# Reading a nanobody interface with a plasmid stabilization protein

The starting design is a 122-residue nanobody (VHH) that lays its CDR3 loop along a strand of its target, a plasmid stabilization protein from the Patescibacteria group.

Target sequence: MSWRVFVASSATKFVQRLPRKDATRIKFVLEKELSRDPYAGDIKKLAGEDNVWRRRVGSYRIFFEVYPVFQEVRVFDIERRGSNTY

Starting nanobody: QVQLAESGGGLVQAGGSLRLSCAASGRNYRPGFMGWFRQAPGKERDFVAGIDVRGGKTYYADSVKGRFTITRDNYKNTLYLQMDSLKPEDTAVYYCKGYFQILDTNVFVEVWGQGTLVTVSS

Here is the predicted structure of the unmutated complex.
């Protein structure tokens, strides 16, 4: 069974504003990679949070919650990180 | 991609009625859950009513049960909220929200409309 992936409106709007190439890569992650296995890829569980994860995709970070009982993934934010350590 | 547009808001006297509409537009999506939320000044956005499009099951906040009716026209892809016996406490900006499945995927995207103002005068 694959996972249902729910994407918050703010994250959807963020992806819509991206360059086409970047948007295509992030959509592939949402549609194929997270829905198949939310724990695959370059992920990190966030400290101090129960069930909250971050997935790195190039310069982007996808933040999501995982609900195994329902086989649901809830993407609540997508951010771009700069190369600057600040 | 999917856009929601609300209409039907306005000024109405207490005891009156309004019908809100929410038209969904876009290609390669199918609706899942759709619903109405409202936000009064200085307050958080609250659930009003919802419908699970696949099963047709409806849900209502206790504060609106018996007064509001949610329906959907599958052909027009339009969600409605019939609001009867309106009270000043119903004054708010009403937002349409939906989860839309991207065809051929397990991805559901959340979409909000821009909102329509309902003012109920005493």
């Amino acid at each position: 069974m694959s996972w249902r992936v729910f994407v918050a409106s703010s994250a959807t709007k963020f992806v819509q504003r991206l360059p086409r190439k970047d948007a295509t890569r992030i959509k592939f992650v949402l549609e194929k990679e997270l829905s198949r296995d939310p724990y695959a890829g370059d992920i990190k569980k966030l400290a101090g949070e129960d069930n909250v994860w971050r997935r790195r995709v190039g310069s982007y970070r996808i933040f999501f919650e995982v609900y195994p009982v329902f086989q649901e993934v809830r993407v609540f934010d997508i951010e771009r990180r700069g190369s600057n350590t600040y | 991609q999917v856009q929601l547009a609300e209409s039907g808001g306005g000024l109405v006297q207490a005891g009156g009625s309004l019908r809100l509409s929410c038209a969904a537009s876009g290609r390669n999506y199918r609706p899942g859950f759709m619903g109405w939320f409202r936000q009064a000044p200085g307050k958080e956005r609250d659930f009003v009513a919802g419908i699970d499009v696949r099963g047709g099951k409806t849900y209502y906040a206790d504060s609106v049960k018996g007064r509001f009716t949610i329906t959907r026209d599958n052909y027009k892809n339009t969600l409605y909220l019939q609001m009867d016996s309106l009270k000043p406490e119903d004054t708010a900006v009403y937002y349409c929200k939906g989860y839309f499945q991207i065809l051929d995927t397990n991805v559901f995207v959340e979409v909000w409309g821009q909102g329509t103002l309902v003012t109920v005068s005493s």

Numbering runs sequentially along each chain and follows no antibody scheme. The binder's Asn106, Phe108 and Glu110 form backbone hydrogen bonds with the target's Val5 and Val7, much like neighbouring strands in a sheet. On the binder, Tyr99 also rests against target Phe6, while Thr105 and Val107 meet Glu31 in a target helix.

Every structure and every effect on binding described here comes from computational prediction, not from measurement. Each candidate is made from, and compared with, the best design so far, called the reference.

## Tyr99→Phe

Q: The binder's Tyr99, in CDR3, packs against target Phe6. What happens when it loses its hydroxyl?

A: The mutation is predicted to be severely damaging, and no reliable pose emerges. Phenylalanine keeps the ring, so the hydroxyl seems to matter, although the ring contact does not explain why.

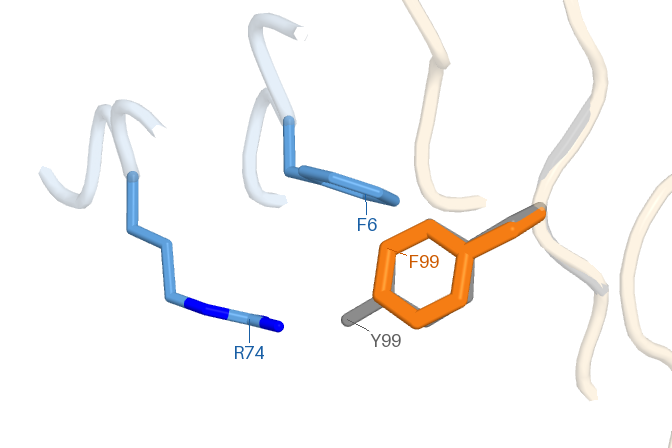
Tyr99→Phe overlaid on the reference pose near target Phe6 and Arg74, with the old side chain gray, the new one orange and target residues blue. In every panel, a dashed line is a polar contact in that particular model; the discussion ignores those that don't recur across predictions.

## Val107→Pro + Glu110→Ala

Q: Binder Val107 leans on target Glu31. Binder Glu110 pairs with the backbone of Val7, touches Ala8 and Ser9, and hydrogen-bonds to the Ser9 backbone. How do proline and alanine fare?

A: Together they are expected to reduce affinity sharply, leaving the binding mode uncertain. Proline may distort the paired strand, and alanine has no side-chain hydrogen bond to offer. Either could be responsible.

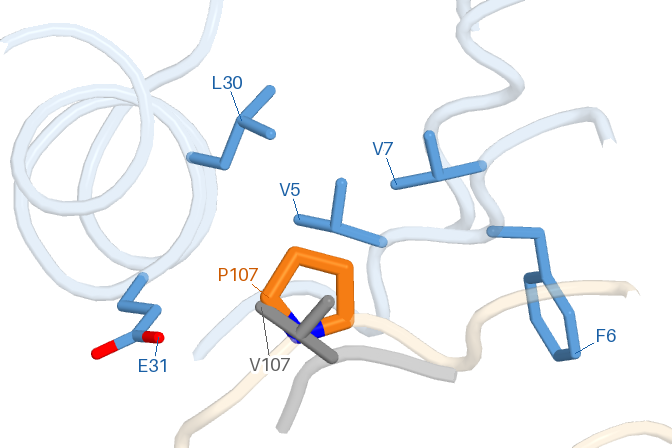
Val107→Pro overlaid on the reference pose, with target Val5, Phe6, Val7, Leu30 and Glu31.

## Phe108→Lys

Q: Binder Phe108 lies against target Arg4 and Phe6 while its backbone pairs with Val5 and Val7. What does lysine do here?

A: It is predicted to be highly damaging, with no dependable placement of the nanobody. The likely cause is that a flat ring gives way to a flexible chain whose positive charge sits near Arg4.

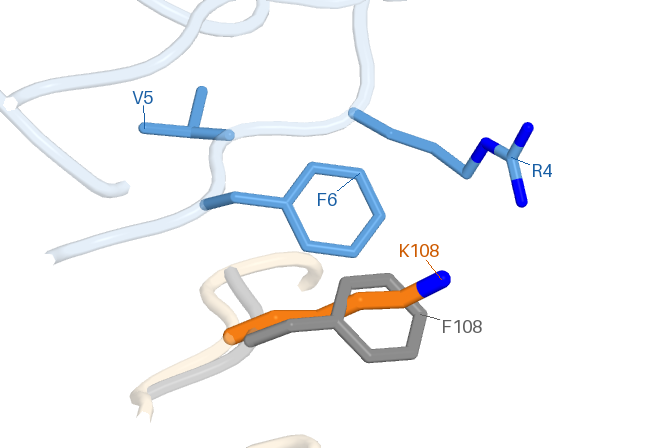
Phe108→Lys overlaid on the reference pose, with target Arg4, Val5 and Phe6.

## Tyr99→Arg

Q: Arginine is long, with a flat, charged tip. Can it stand in for the binder's Tyr99 against target Phe6?

A: A large drop in affinity is expected, and the complex cannot be modelled with confidence. Since phenylalanine also fares badly, this position may need tyrosine's particular combination of ring and hydroxyl.

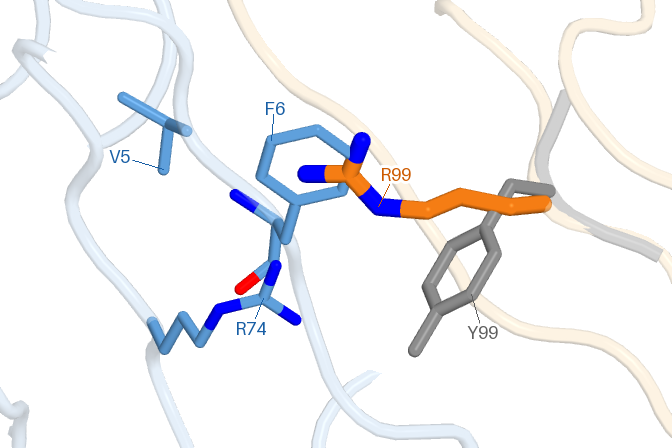
Tyr99→Arg overlaid on the reference pose, with target Val5, Phe6 and Arg74.

## Phe108→Tyr

Q: The ring of binder Phe108 contacts target Arg4 and Phe6. What follows from adding a hydroxyl?

A: This mutation is predicted to be advantageous, and the candidate becomes the reference. Tyr108 keeps the same packing and the backbone bonds to Val5 and Val7. A more polar ring may suit the neighbourhood of Arg4, but no new contact accounts for the gain.

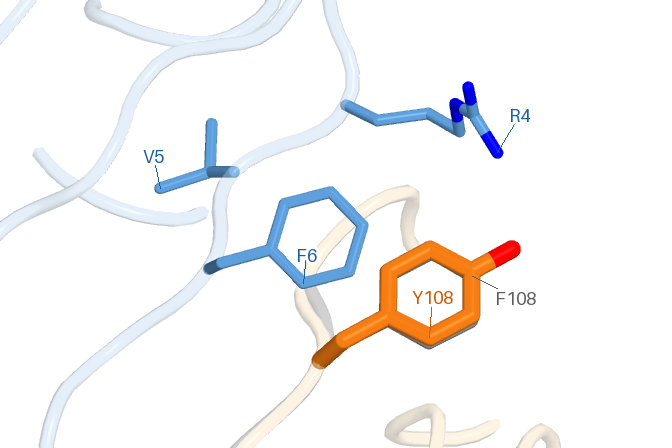
Phe108→Tyr beside target Arg4, Val5 and Phe6.

## Val107→Asn

Q: Binder Val107 sits against target Glu31. How does a polar side chain of similar size compare?

A: Asparagine is expected to reduce affinity greatly, and no convincing pose is found. Despite the charge on Glu31, the site probably rewards nonpolar packing. Valine also favors strand geometry more than asparagine does.

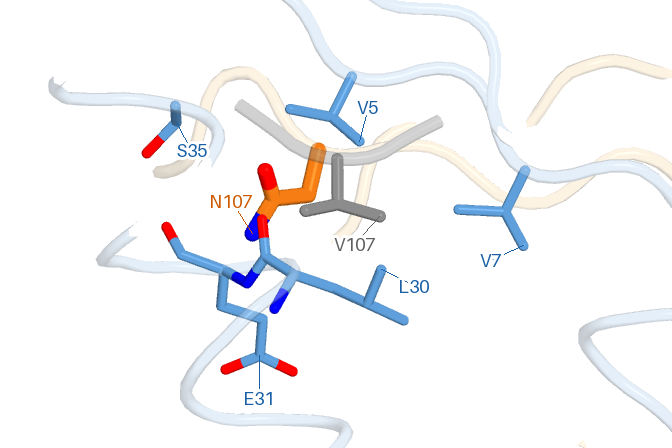
Val107→Asn overlaid on the reference pose, with target Val5, Val7, Leu30, Glu31 and Ser35.

## Arg30→Ser + Val109→Leu

Q: The binder's Arg30, in CDR1, has no lasting contact with the target, and its Val109 only grazes target Val7 and Thr12. What comes of changing both?

A: The pair is expected to enhance affinity, and both mutations enter the reference. Ser30 makes no stable contact either, while Leu109 packs against Val7. Leucine's longer reach is a plausible reason, but the two contributions cannot be separated.

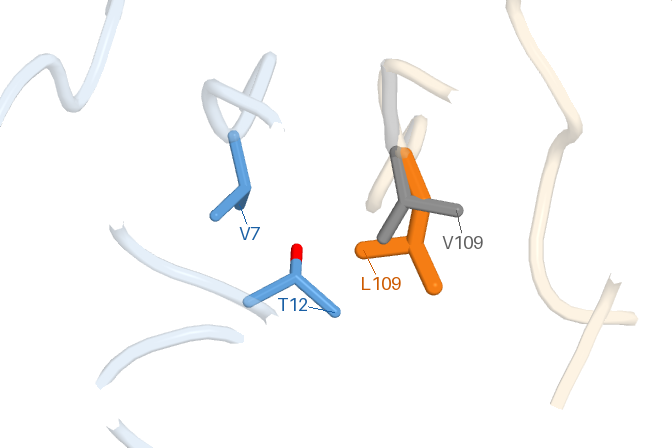
Val109→Leu beside target Val7 and Thr12.

## Tyr108→Arg

Q: Binder Tyr108 covers target Arg4 and Phe6 and pairs with the strand's backbone. How does arginine perform in its place?

A: The change is predicted to be very damaging, and the pose becomes unreliable. As with lysine, losing the aromatic ring and bringing positive charge toward Arg4 are both likely costs.

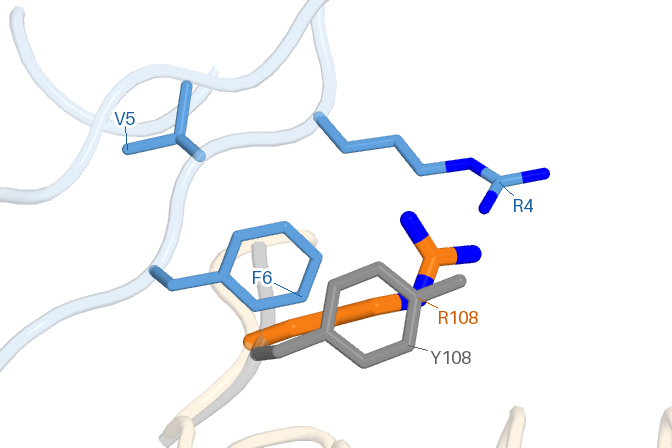
Tyr108→Arg with target Arg4, Val5 and Phe6.

## Glu110→Ser

Q: Binder Glu110 pairs with target Val7, packs on Ala8 and hydrogen-bonds to the backbone of Ser9. Is a shorter polar residue equivalent?

A: Serine is expected to reduce affinity steeply, with no trustworthy pose. Ser9 lies at the start of a helix, where free backbone NH groups often welcome a carboxylate. Serine probably lacks the reach and charge for that role.

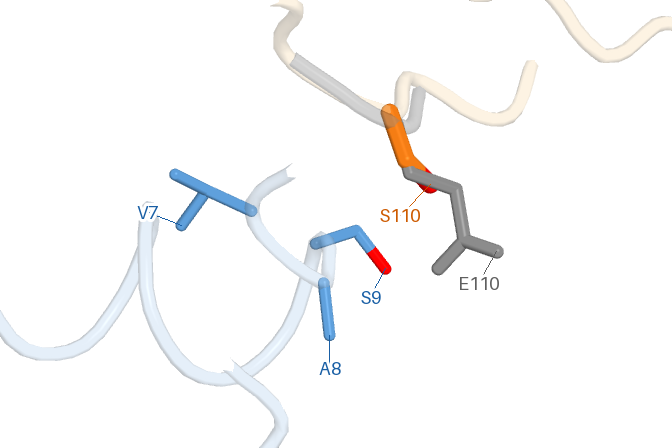
Glu110→Ser with target Val7, Ala8 and Ser9.

## Gly32→Tyr

Q: The binder's Gly32, in CDR1, makes no consistent contact with the target. What is the effect of a large aromatic side chain there?

A: Tyrosine is predicted to be advantageous and is carried forward. It packs against target Phe6, joining the binder's Tyr99 and Tyr108, and binder Val107 now touches target Leu30 too. The added ring probably covers more of Phe6 and helps seat CDR3.

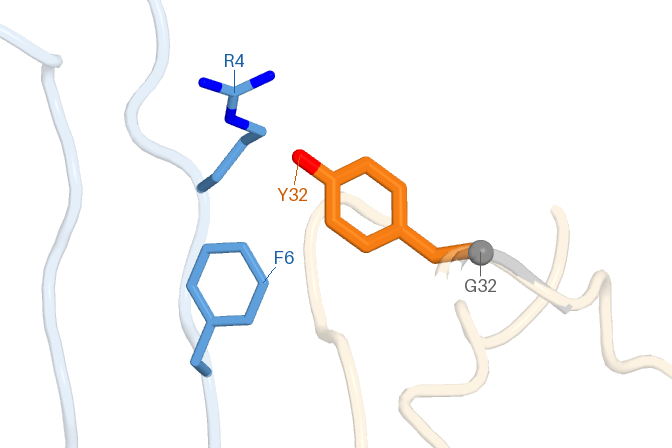
Gly32→Tyr beside target Arg4 and Phe6.

## Leu109→Gly

Q: Binder Leu109 rests on target Val7. What happens when its side chain is removed?

A: Affinity is expected to fall substantially. Gly109 only brushes Val7 and Thr12, and a new contact between binder Tyr32 and target Arg4 does not compensate. Glycine likely gives up nonpolar bulk and loosens the strand between two backbone-paired residues.

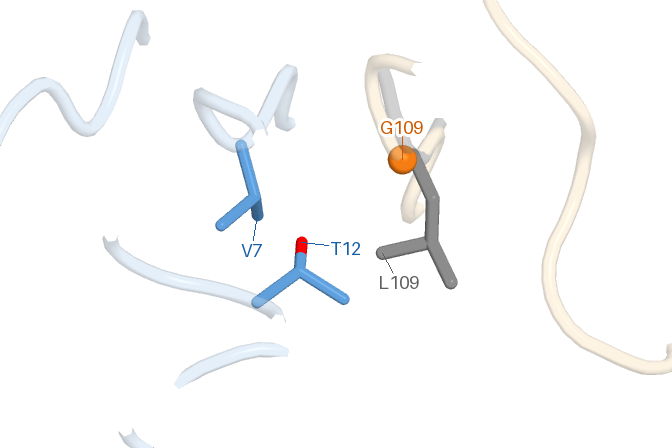
Leu109→Gly beside target Val7 and Thr12.

## Val107→Ser + Tyr108→Asn

Q: Binder Val107 contacts target Leu30 and Glu31, while binder Tyr108 contacts Arg4 and Phe6 and pairs with Val5 and Val7. How do two small polar replacements fare?

A: The combination is predicted to be severely damaging, and the nanobody finds no clear position. Packing is probably lost against both helix and strand, though neither mutation can be blamed individually.

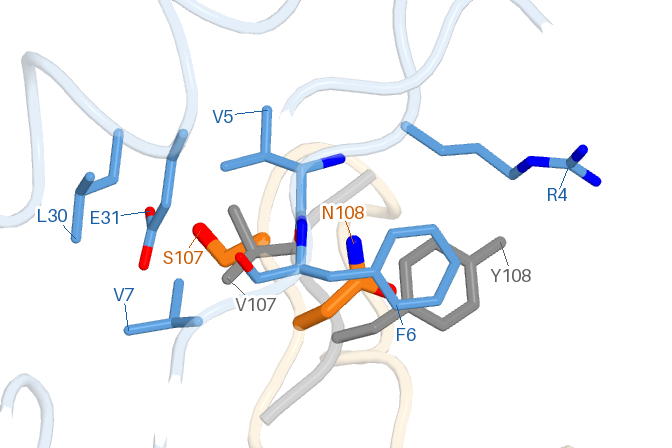
Val107→Ser + Tyr108→Asn overlaid on the reference pose, with target Arg4, Phe6, Leu30 and Glu31.

## Val107→His

Q: What if binder Val107, lying against target Leu30 and Glu31, becomes a histidine ring?

A: This is expected to reduce affinity by a wide margin, and no credible complex results. Histidine is bulkier and more polar than valine. Taken with asparagine, it suggests that this spot prefers a compact, nonpolar side chain.

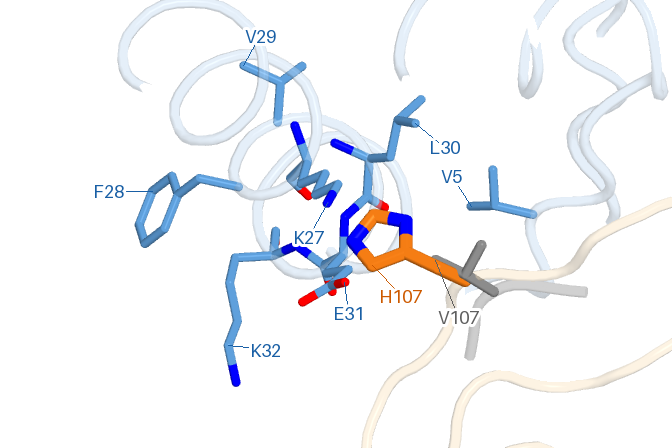
Val107→His overlaid on the reference pose, with target Val5, Lys27, Leu30 and Glu31.

## Leu109→Thr + Glu110→Val

Q: Binder Leu109 packs on target Val7. Binder Glu110 pairs with Val7, touches Ala8 and Ser9, and now hydrogen-bonds to both the backbone and side chain of Ser9. What do two β-branched residues do here?

A: They are predicted to be strongly damaging, with the pose left unresolved. Both generally suit strands, but threonine is more polar than leucine and valine's side chain cannot hydrogen-bond. This candidate alone cannot apportion the loss.

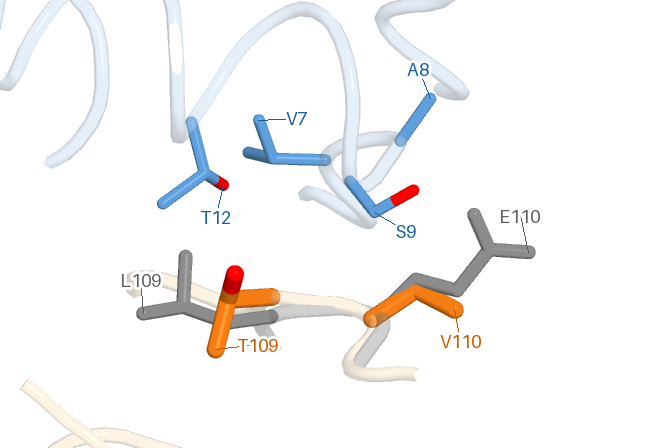
Leu109→Thr + Glu110→Val overlaid on the reference pose, with target Val7, Ala8, Ser9 and Thr12.

## Leu109→Ile

Q: Binder Leu109 contacts target Val7. How does its isomer compare?

A: Isoleucine is predicted to be tolerated, performing about the same, so the reference keeps leucine. Ile109 only skims Val7 and Thr12. Nonpolar bulk may therefore matter more than close packing on Val7, which also cautions against crediting that contact for the gain from Arg30→Ser + Val109→Leu.

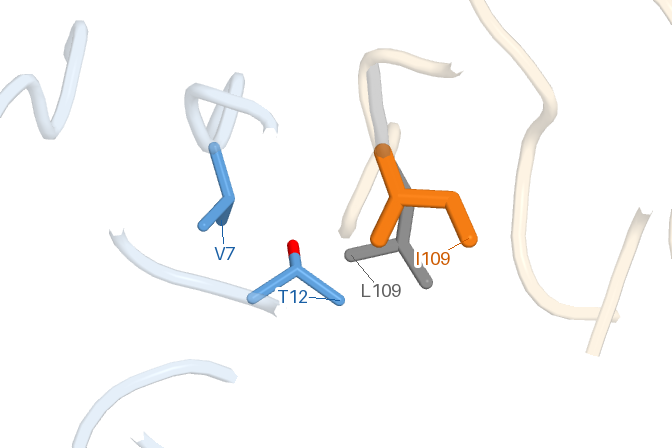
Leu109→Ile beside target Val7 and Thr12.

## Thr105→Gln + Asn106→Asp

Q: Binder Thr105 touches target Glu31, and binder Asn106 hydrogen-bonds to Ser2 and pairs with the Val5 backbone. What results from lengthening one and charging the other?

A: A major reduction in affinity is expected, without a well-defined pose. Glutamine may fit poorly against the helix, or aspartate, which lacks the amide's hydrogen-bond donor, may upset the link to Ser2. The two effects are not separated.

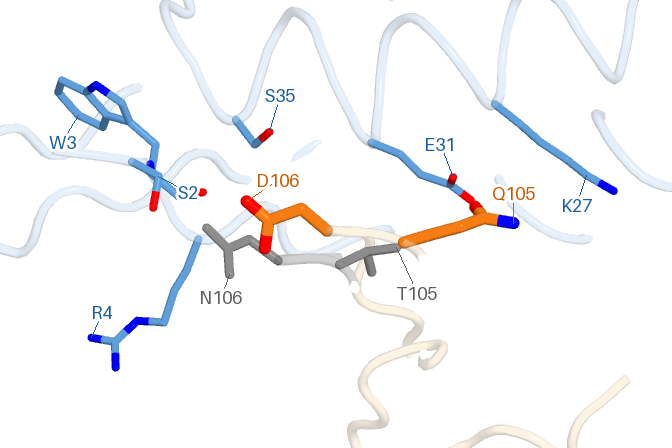
Thr105→Gln + Asn106→Asp overlaid on the reference pose, with target Ser2, Arg4, Glu31 and Ser35.

## Leu109→Thr

Q: With Glu110 left in place, what does threonine do instead of binder Leu109, which lies against target Val7?

A: It is predicted to be heavily damaging, and again no reliable pose appears. This mutation is thus enough for a large loss without Glu110→Val. Since similarly shaped valine serves in the starting design, threonine's polarity is the likelier problem.

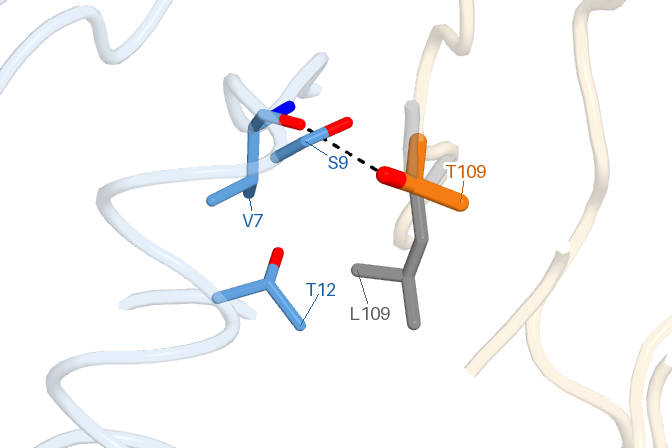
Leu109→Thr with target Val7, Ser9 and Thr12.

## The resulting design

The best design carries Arg30→Ser + Gly32→Tyr + Phe108→Tyr + Val109→Leu. It is predicted to be far better than the start and has a confidently modelled interface, in which the binder's framework Gln1 also packs against and hydrogen-bonds to target Gln16.

Final nanobody: QVQLAESGGGLVQAGGSLRLSCAASGRNYSPYFMGWFRQAPGKERDFVAGIDVRGGKTYYADSVKGRFTITRDNYKNTLYLQMDSLKPEDTAVYYCKGYFQILDTNVYLEVWGQGTLVTVSS

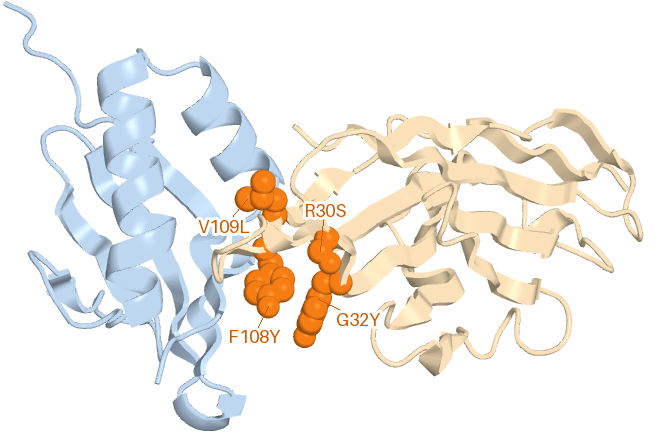
The whole final complex, with the target pale blue, the binder pale orange and side chains that differ from the start as orange spheres.

## What this target wants from a binder

The predictions favor a CDR3 strand whose residues 106, 108 and 110 pair with the backbone of target Val5 and Val7, supported by aromatic rings around target Phe6. Tyrosine is the preferred residue among those tried at binder positions 32, 99 and 108. Phenylalanine is a lesser option at 108 but a poor substitute at 99.

They also favor compact, nonpolar valine at binder 107 against target Leu30 and Glu31, leucine or isoleucine at 109 near Val7, and glutamate at 110 to hydrogen-bond with Ser9. Binder Thr105 and Asn106 are best retained, though they are tested only as a pair.

The changes to avoid, according to the predictions, are positive charge at binder 99 or 108, polar side chains at 107, glycine or threonine at 109, and shortening Glu110 to serine.